# Antibody Fv substitutions against a bacterial NIPSNAP domain-containing protein

The target is a bacterial NIPSNAP domain-containing protein: MKSVIEIRSYIIKDGKRDEFHRLVSLDSYPLMMKWGIDVVAFGPSVHDENSYVLMRAFTDDAERIASQEKFYGSDDWRNGPRKSIVELIENDTNIVLEVNENTILAIKDNHIGIDSVPIM

Starting Fv, numbered sequentially along each chain: VH: EVQLVESGGGLVQPGGSLRLSCAASGFTSRLSVFHWVRQAPGKGLEWVAYILLGSTYTDYADSVKGRFTISADTSKNTAYLQMNSLRAEDTAVYYCSRLDFSVRTNTLSDYWGQGTLVTVSS VL: DIQMTQSPSSLSASVGDRVTITCRASQAISYLLAWYQQKPGKAPKLLIYAADSLLSGVPSRFSGSGSGTDFTLTISSLQPEDFATYYCQSRRNSFTFGQGTKVEIK

Structure prediction before any mutation:
Amino acid sequence: MKSVIEIRSYIIKDGKRDEFHRLVSLDSYPLMMKWGIDVVAFGPSVHDENSYVLMRAFTDDAERIASQEKFYGSDDWRNGPRKSIVELIENDTNIVLEVNENTILAIKDNHIGIDSVPIM
Amino acid sequence: EVQLVESGGGLVQPGGSLRLSCAASGFTSRLSVFHWVRQAPGKGLEWVAYILLGSTYTDYADSVKGRFTISADTSKNTAYLQMNSLRAEDTAVYYCSRLDFSVRTNTLSDYWGQGTLVTVSS
Amino acid sequence: DIQMTQSPSSLSASVGDRVTITCRASQAISYLLAWYQQKPGKAPKLLIYAADSLLSGVPSRFSGSGSGTDFTLTISSLQPEDFATYYCQSRRNSFTFGQGTKVEIK
Repeated sequence: MKSVIEIRSYIIKDGKRDEFHRLVSLDSYPLMMKWGIDVVAFGPSVHDENSYVLMRAFTDDAERIASQEKFYGSDDWRNGPRKSIVELIENDTNIVLEVNENTILAIKDNHIGIDSVPIM
Repeated sequence: EVQLVESGGGLVQPGGSLRLSCAASGFTSRLSVFHWVRQAPGKGLEWVAYILLGSTYTDYADSVKGRFTISADTSKNTAYLQMNSLRAEDTAVYYCSRLDFSVRTNTLSDYWGQGTLVTVSS
Repeated sequence: DIQMTQSPSSLSASVGDRVTITCRASQAISYLLAWYQQKPGKAPKLLIYAADSLLSGVPSRFSGSGSGTDFTLTISSLQPEDFATYYCQSRRNSFTFGQGTKVEIK
């Protein structure tokens, strides 16, 4: 079913990563869910103070392109969190991989990228 | 069973302090926002503060800034509201509320305690 | 803090009626608005997030619309369990609630 994962890596401006995480958690992630985007993981990197990851799953690369064009072109995104999020980003890049669905579920279950957020 | 239980309410004189606790149990989500929301008797809801778990981010309503502090202790599964310099207008039932994001199902879940009463009166 | 103004403050309706509640934000909040239901003596319950997204388990007769500053909650066919007070809440900048709208039986 899902066979593609996008791993997006951000470099966040100095001192802004906690604010970026707040905006993703409270604003971007709920909107991605509203738009049916399968968010797999997001959160700060453990290796430094400025790196951040977002992982999303898709059935194939064509769906990824179409889905993200629809979301990022939407009034929800453009008139919502876009400005606040983009102004915190120093740089970003992505990698798109073919994976099996069990790999996607394992990432979700192990809370990769959000392990610093405690279970309460 | 998922539960939030508030405690620490009571009667206090103006200028006094109280610390409210919100004990959480049964939760499996790591991505959560805790809110404190209050409701004066016969009145509407008023947002007080939030904390995004796993970060340093907190924010407060204008009416309580400088007097109230929200915090969380994840080893005890408990969020706190430290209330200082209490005033009569702080009299309310205080609810803790938790908004959970489930990455596995990509859904939101909303949880509330039953509230704890704070009365500020001489 | 953002001010949220609900209208009307109360209304009377019969089972089966279509009910509309409006909420206006003092500045633009995009789609970052939530709707809550509260019954007497109970904690509030989140119904709608991001202006129009129903939470799981919320009946489909509830719907939300709007963006920017003007938002609407609609109950398409009022049921006996829907008599309650409804609040909008900004989810952008400050988390301010509206004053509430009490929906009473006619």

None of these antibodies has been made or assayed, so every structure and outcome here is a prediction.

## Step 1: light-chain Y31H

Light-chain Tyr31 rests against target Asp76. With Y31H the prediction is essentially level, and the starting design remains the current lead.

Histidine keeps that contact and adds a hydrogen bond to the aspartate, while heavy-chain Val33 loses target Leu26. The changes may offset each other.

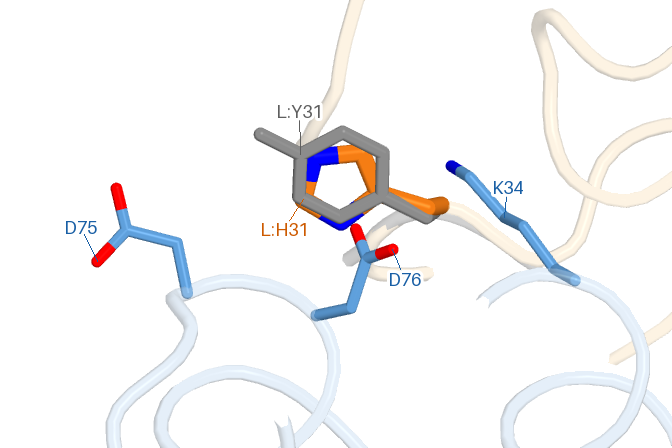
Light-chain Y31H near target Lys34, Asp75 and Asp76, with the old side chain gray, the new one orange and target residues blue. Here and below, any dashes link polar atoms that lie close in one sampled model; the text follows the consensus of the predictions, so the two can differ.

## Step 2: heavy-chain R98S and light-chain D52E

Heavy-chain Arg98 hydrogen-bonds to the backbone of target Met120, and light-chain Asp52 forms a salt bridge with target Lys34. Together, R98S and D52E bring a large predicted loss and are dropped.

The variant has no reliably modelled binding position. Serine is probably too short to replace arginine, and glutamate may misplace the negative charge, but their effects cannot be separated.

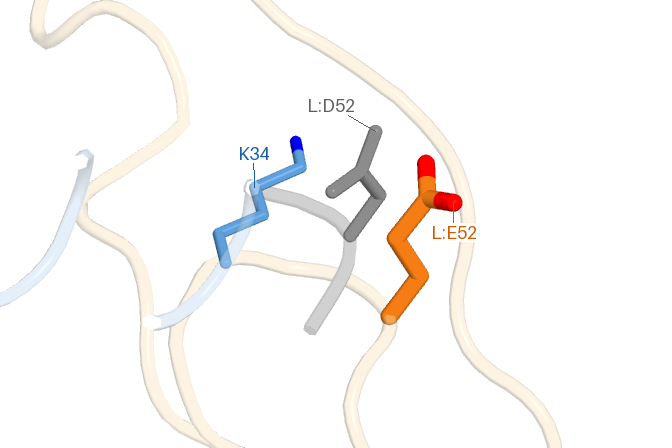
Light-chain D52E beside target Lys34.

## Step 3: light-chain D52W

D52W alone replaces the light-chain aspartate paired with target Lys34. It ranks far worse than the current lead and is discarded.

Again the complex cannot be modelled with confidence. Tryptophan is bulky and uncharged, so a lost salt bridge, crowding or both could be responsible.

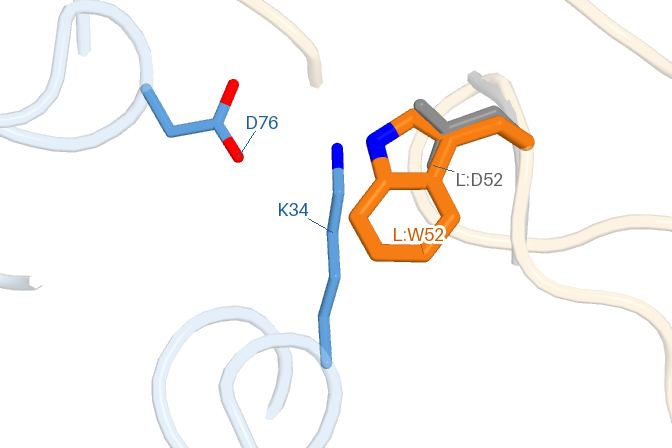
Light-chain D52W, overlaid on the earlier design's pose, with target Lys34 and Asp76.

## Step 4: heavy-chain V103I and light-chain R92Y

Heavy-chain Val103 sits against target Val40 and Lys108, while light-chain Arg92 only grazes target Asn79 and Gly80. The predicted effect of V103I with R92Y is positive, making this the current lead.

Ile103 keeps valine's partners, and Tyr92 just brushes target Ser84. The larger isoleucine may fill its nonpolar site more fully, though this step alone cannot assign credit.

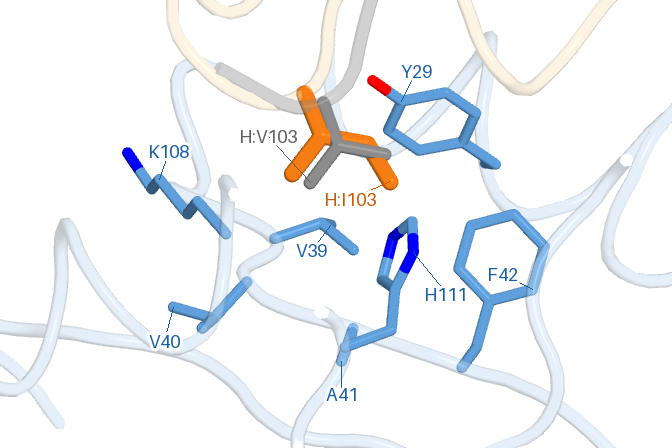
Heavy-chain V103I among target residues including Tyr29, Val40, Phe42 and Lys108.

## Step 5: heavy-chain L53M

In CDR-H2, Leu53 lies against target Met120. L53M comes out behind in the prediction and is not kept.

The new methionine finds no stable partner. Heavy-chain Phe34 also loses target Met120, and heavy-chain Arg30 loses target His111 and Ile119. A flexible, unbranched side chain may support the target's C-terminal tail less well.

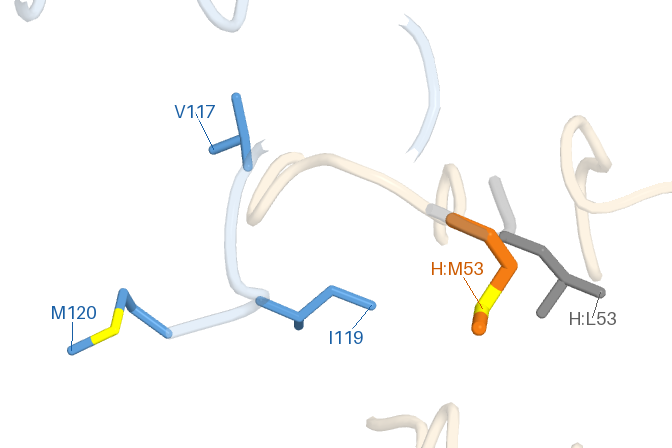
Heavy-chain L53M with target Val117, Ile119 and Met120.

## Step 6: heavy-chain I103V

I103V restores the heavy-chain valine where isoleucine meets target Val40 and Lys108, leaving light-chain Tyr92 in place. The result is a predicted loss, so isoleucine stays.

Valine touches the same residues plus target Tyr29 and Ile114, so the contacts do not explain the drop. The reversal does indicate that isoleucine contributes to the gain in step 4.

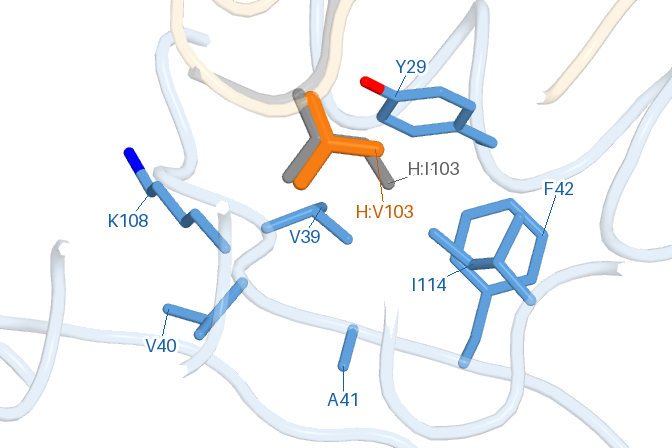
Heavy-chain I103V with target residues including Tyr29, Val40, Lys108 and Ile114.

## Step 7: heavy-chain L53I

L53I moves the branch point of the heavy-chain leucine touching target Met120. It ranks about the same, and the current lead keeps leucine.

Isoleucine preserves that contact, with some reshuffling elsewhere: light-chain Tyr31, for instance, trades target Asp75 for Lys34. Set beside L53M, this suggests that the site prefers a branched aliphatic residue.

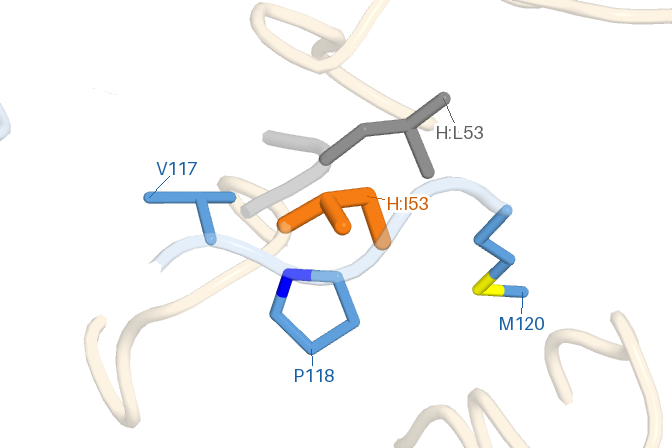
Heavy-chain L53I with target Val117, Pro118 and Met120.

## Step 8: heavy-chain R98N and light-chain F95L

In the current lead, heavy-chain Arg98 only skims target Met120, and light-chain Phe95 is similarly marginal at target Leu26. Combining R98N and F95L has a negative predicted effect, and neither is retained.

Neither new residue holds a contact. Heavy-chain Arg30, Leu31 and Phe34 also lose target Ile119, Tyr29 and Met120, respectively. One or both original residues may help position their neighbours.

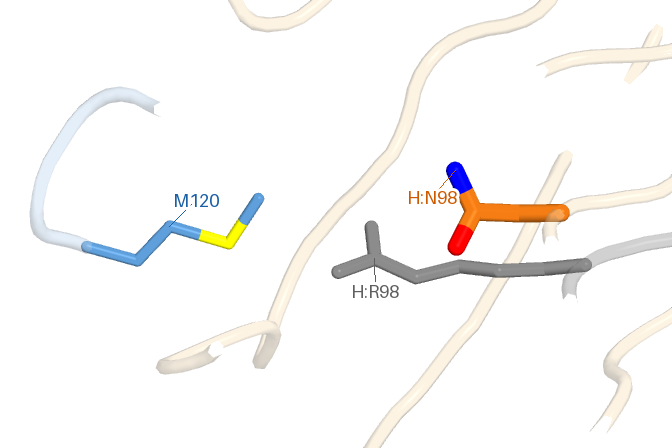
Heavy-chain R98N beside target Met120.

## Step 9: heavy-chain R30K

Arg30 in CDR-H1 stretches along target His111, Val117 and Ile119, and R30K conserves its charge. The variant ranks worse, so arginine remains.

Of those partners, lysine keeps only His111. Positive charge alone seems insufficient, and arginine's broad guanidinium group probably spans the tail better.

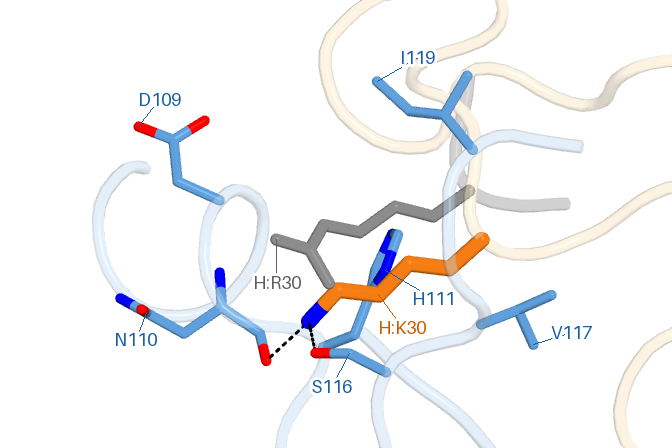
Heavy-chain R30K near target residues including His111, Val117 and Ile119.

## Step 10: heavy-chain F101L

Phe101 in CDR-H3 covers Tyr29, Pro30 and Met33 on a target helix. F101L yields a predicted gain and joins the current lead.

Leucine retains only target Tyr29, but heavy-chain Ile103 now reaches that tyrosine too, and heavy-chain Asn106 hydrogen-bonds to target Tyr29 and Asp38. Removing the ring plausibly lets the rest of the loop settle closer.

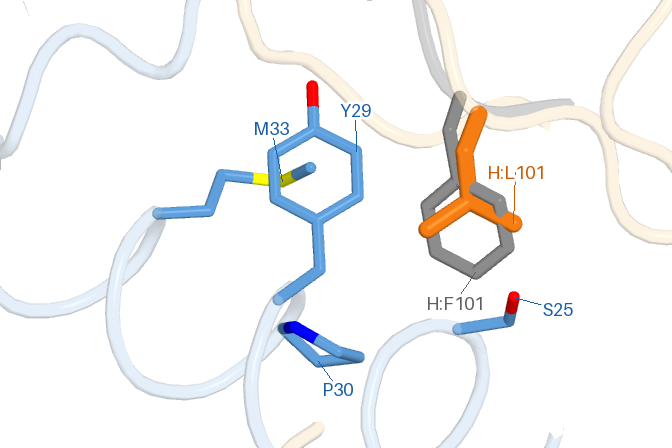
Heavy-chain F101L with target Ser25, Tyr29, Pro30 and Met33.

## Step 11: heavy-chain R30L and R104Y

Heavy-chain Arg30 now contacts target His111, Ile114, Val117 and Ile119 and hydrogen-bonds to the backbone of target Asp115 and Val117. Heavy-chain Arg104 forms a salt bridge with target Asp109. R30L with R104Y comes out far behind in the prediction, and both arginines stay.

Leu30 hardly reaches the tail, while Tyr104 touches target Lys108 and Asp109 without a charge pair. Losing the polar interactions at either site, or both, likely accounts for the drop.

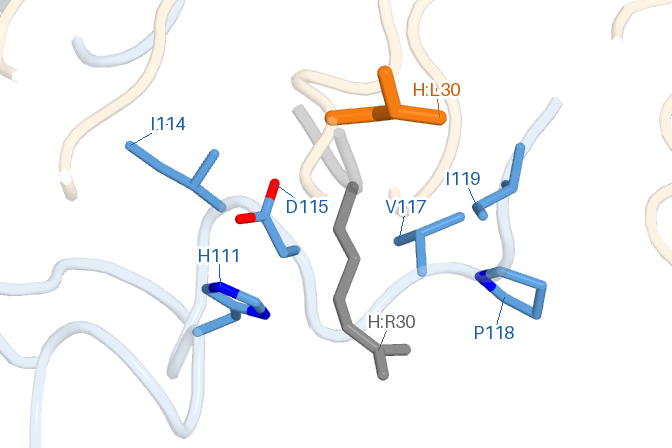
Heavy-chain R30L with target residues including His111, Asp115, Val117 and Ile119.

## Step 12: heavy-chain L108I

Leu108 in CDR-H3 leans on target Met33, and L108I swaps it for its isomer. The predicted loss is large, leaving the current lead unchanged.

Isoleucine keeps that contact and adds target Pro30, and further contacts appear elsewhere, so these offer no explanation. Branching next to the backbone might strain the loop, but that is conjecture.

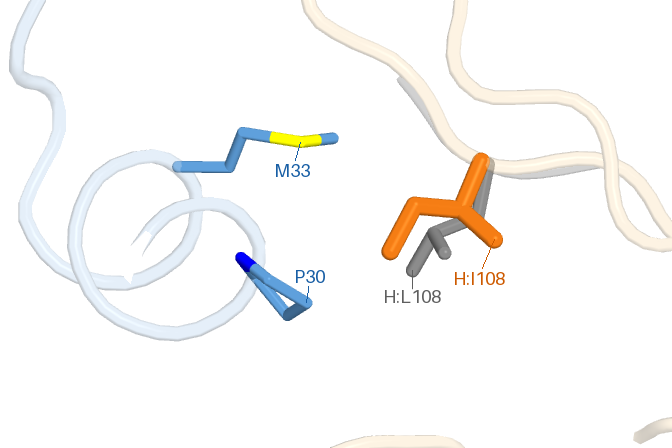
Heavy-chain L108I with target Pro30 and Met33.

## Step 13: heavy-chain R98E and light-chain Y31F

Heavy-chain Arg98 donates a hydrogen bond to the backbone of target Met120, and light-chain Tyr31 meets target Asp75 and Asp76. With R98E and Y31F, the design ranks worse and is set aside.

Glu98 has no lasting target contact, Phe31 keeps only target Asp76, and heavy-chain Phe34, Leu53 and Ala72 all lose target Met120. Glutamate may repel the target's terminal carboxylate, although the missing tyrosine hydroxyl could also matter.

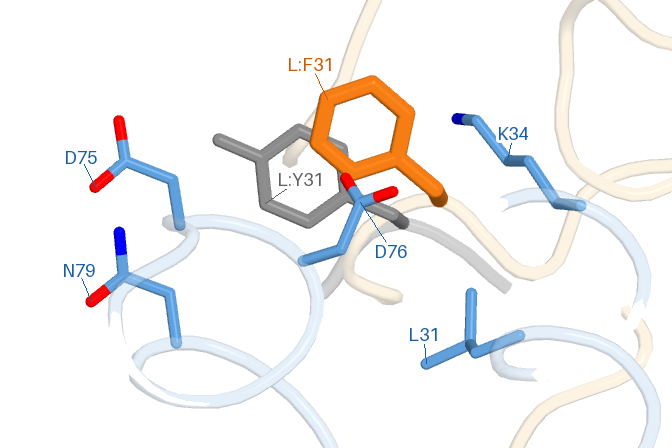
Light-chain Y31F with target Leu31, Lys34, Asp75, Asp76 and Asn79.

## Step 14: heavy-chain S102I

Ser102 in CDR-H3 uses its backbone to hydrogen-bond with target Tyr29. S102I comes out ahead in the prediction and is carried forward.

Isoleucine itself makes only glancing contact with that tyrosine. However, heavy-chain Leu101 gains target Met33, and the backbone of heavy-chain Arg104 gains a hydrogen bond to target Lys108. The benefit is probably indirect, through the shape of the loop.

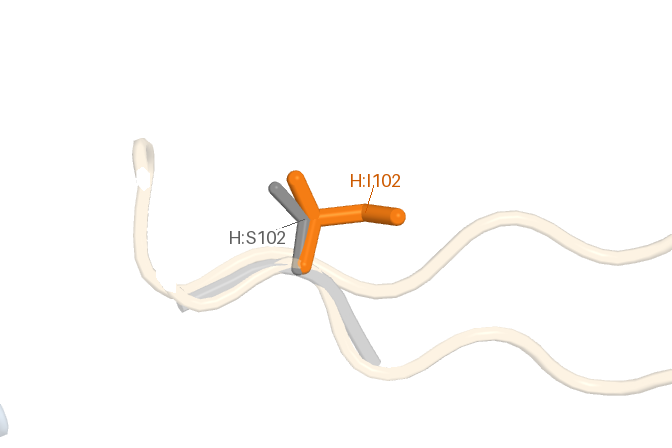
Heavy-chain S102I, with no target residue near enough to draw.

## The resulting design

The best design carries heavy-chain F101L, S102I and V103I plus light-chain R92Y. It ranks far better than the start, and its interface is predicted with confidence.

Final Fv: VH: EVQLVESGGGLVQPGGSLRLSCAASGFTSRLSVFHWVRQAPGKGLEWVAYILLGSTYTDYADSVKGRFTISADTSKNTAYLQMNSLRAEDTAVYYCSRLDLIIRTNTLSDYWGQGTLVTVSS VL: DIQMTQSPSSLSASVGDRVTITCRASQAISYLLAWYQQKPGKAPKLLIYAADSLLSGVPSRFSGSGSGTDFTLTISSLQPEDFATYYCQSRYNSFTFGQGTKVEIK

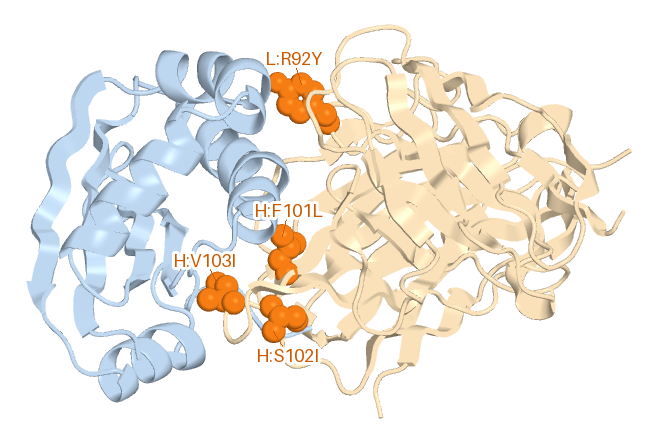
The whole final complex, with the target pale blue, the binder pale orange and side chains that differ from the start as orange spheres.

## What this target wants from a binder

Along the target's tail, the predictions favor heavy-chain Arg30, which combines broad contact with hydrogen bonds to the target backbone. At target Met120, they favor leucine or isoleucine over methionine at heavy-chain position 53. Heavy-chain Arg98 also looks worth keeping there, as does heavy-chain Arg104 opposite target Asp109, though each is only ever replaced alongside another residue.

Around target Tyr29, Met33 and Val40, the predictions favor precisely shaped aliphatic residues in CDR-H3: Leu101, Ile102, Ile103 and Leu108, with Asn106 supplying hydrogen bonds. On the light chain, they favor Asp52 facing target Lys34, while the separate value of light-chain Tyr92 is unknown.

The predictions argue against a bulky, uncharged residue at light-chain position 52. They also warn against assuming that conservative substitutions are safe, since heavy-chain R30K and I103V both rank worse, and L108I far worse.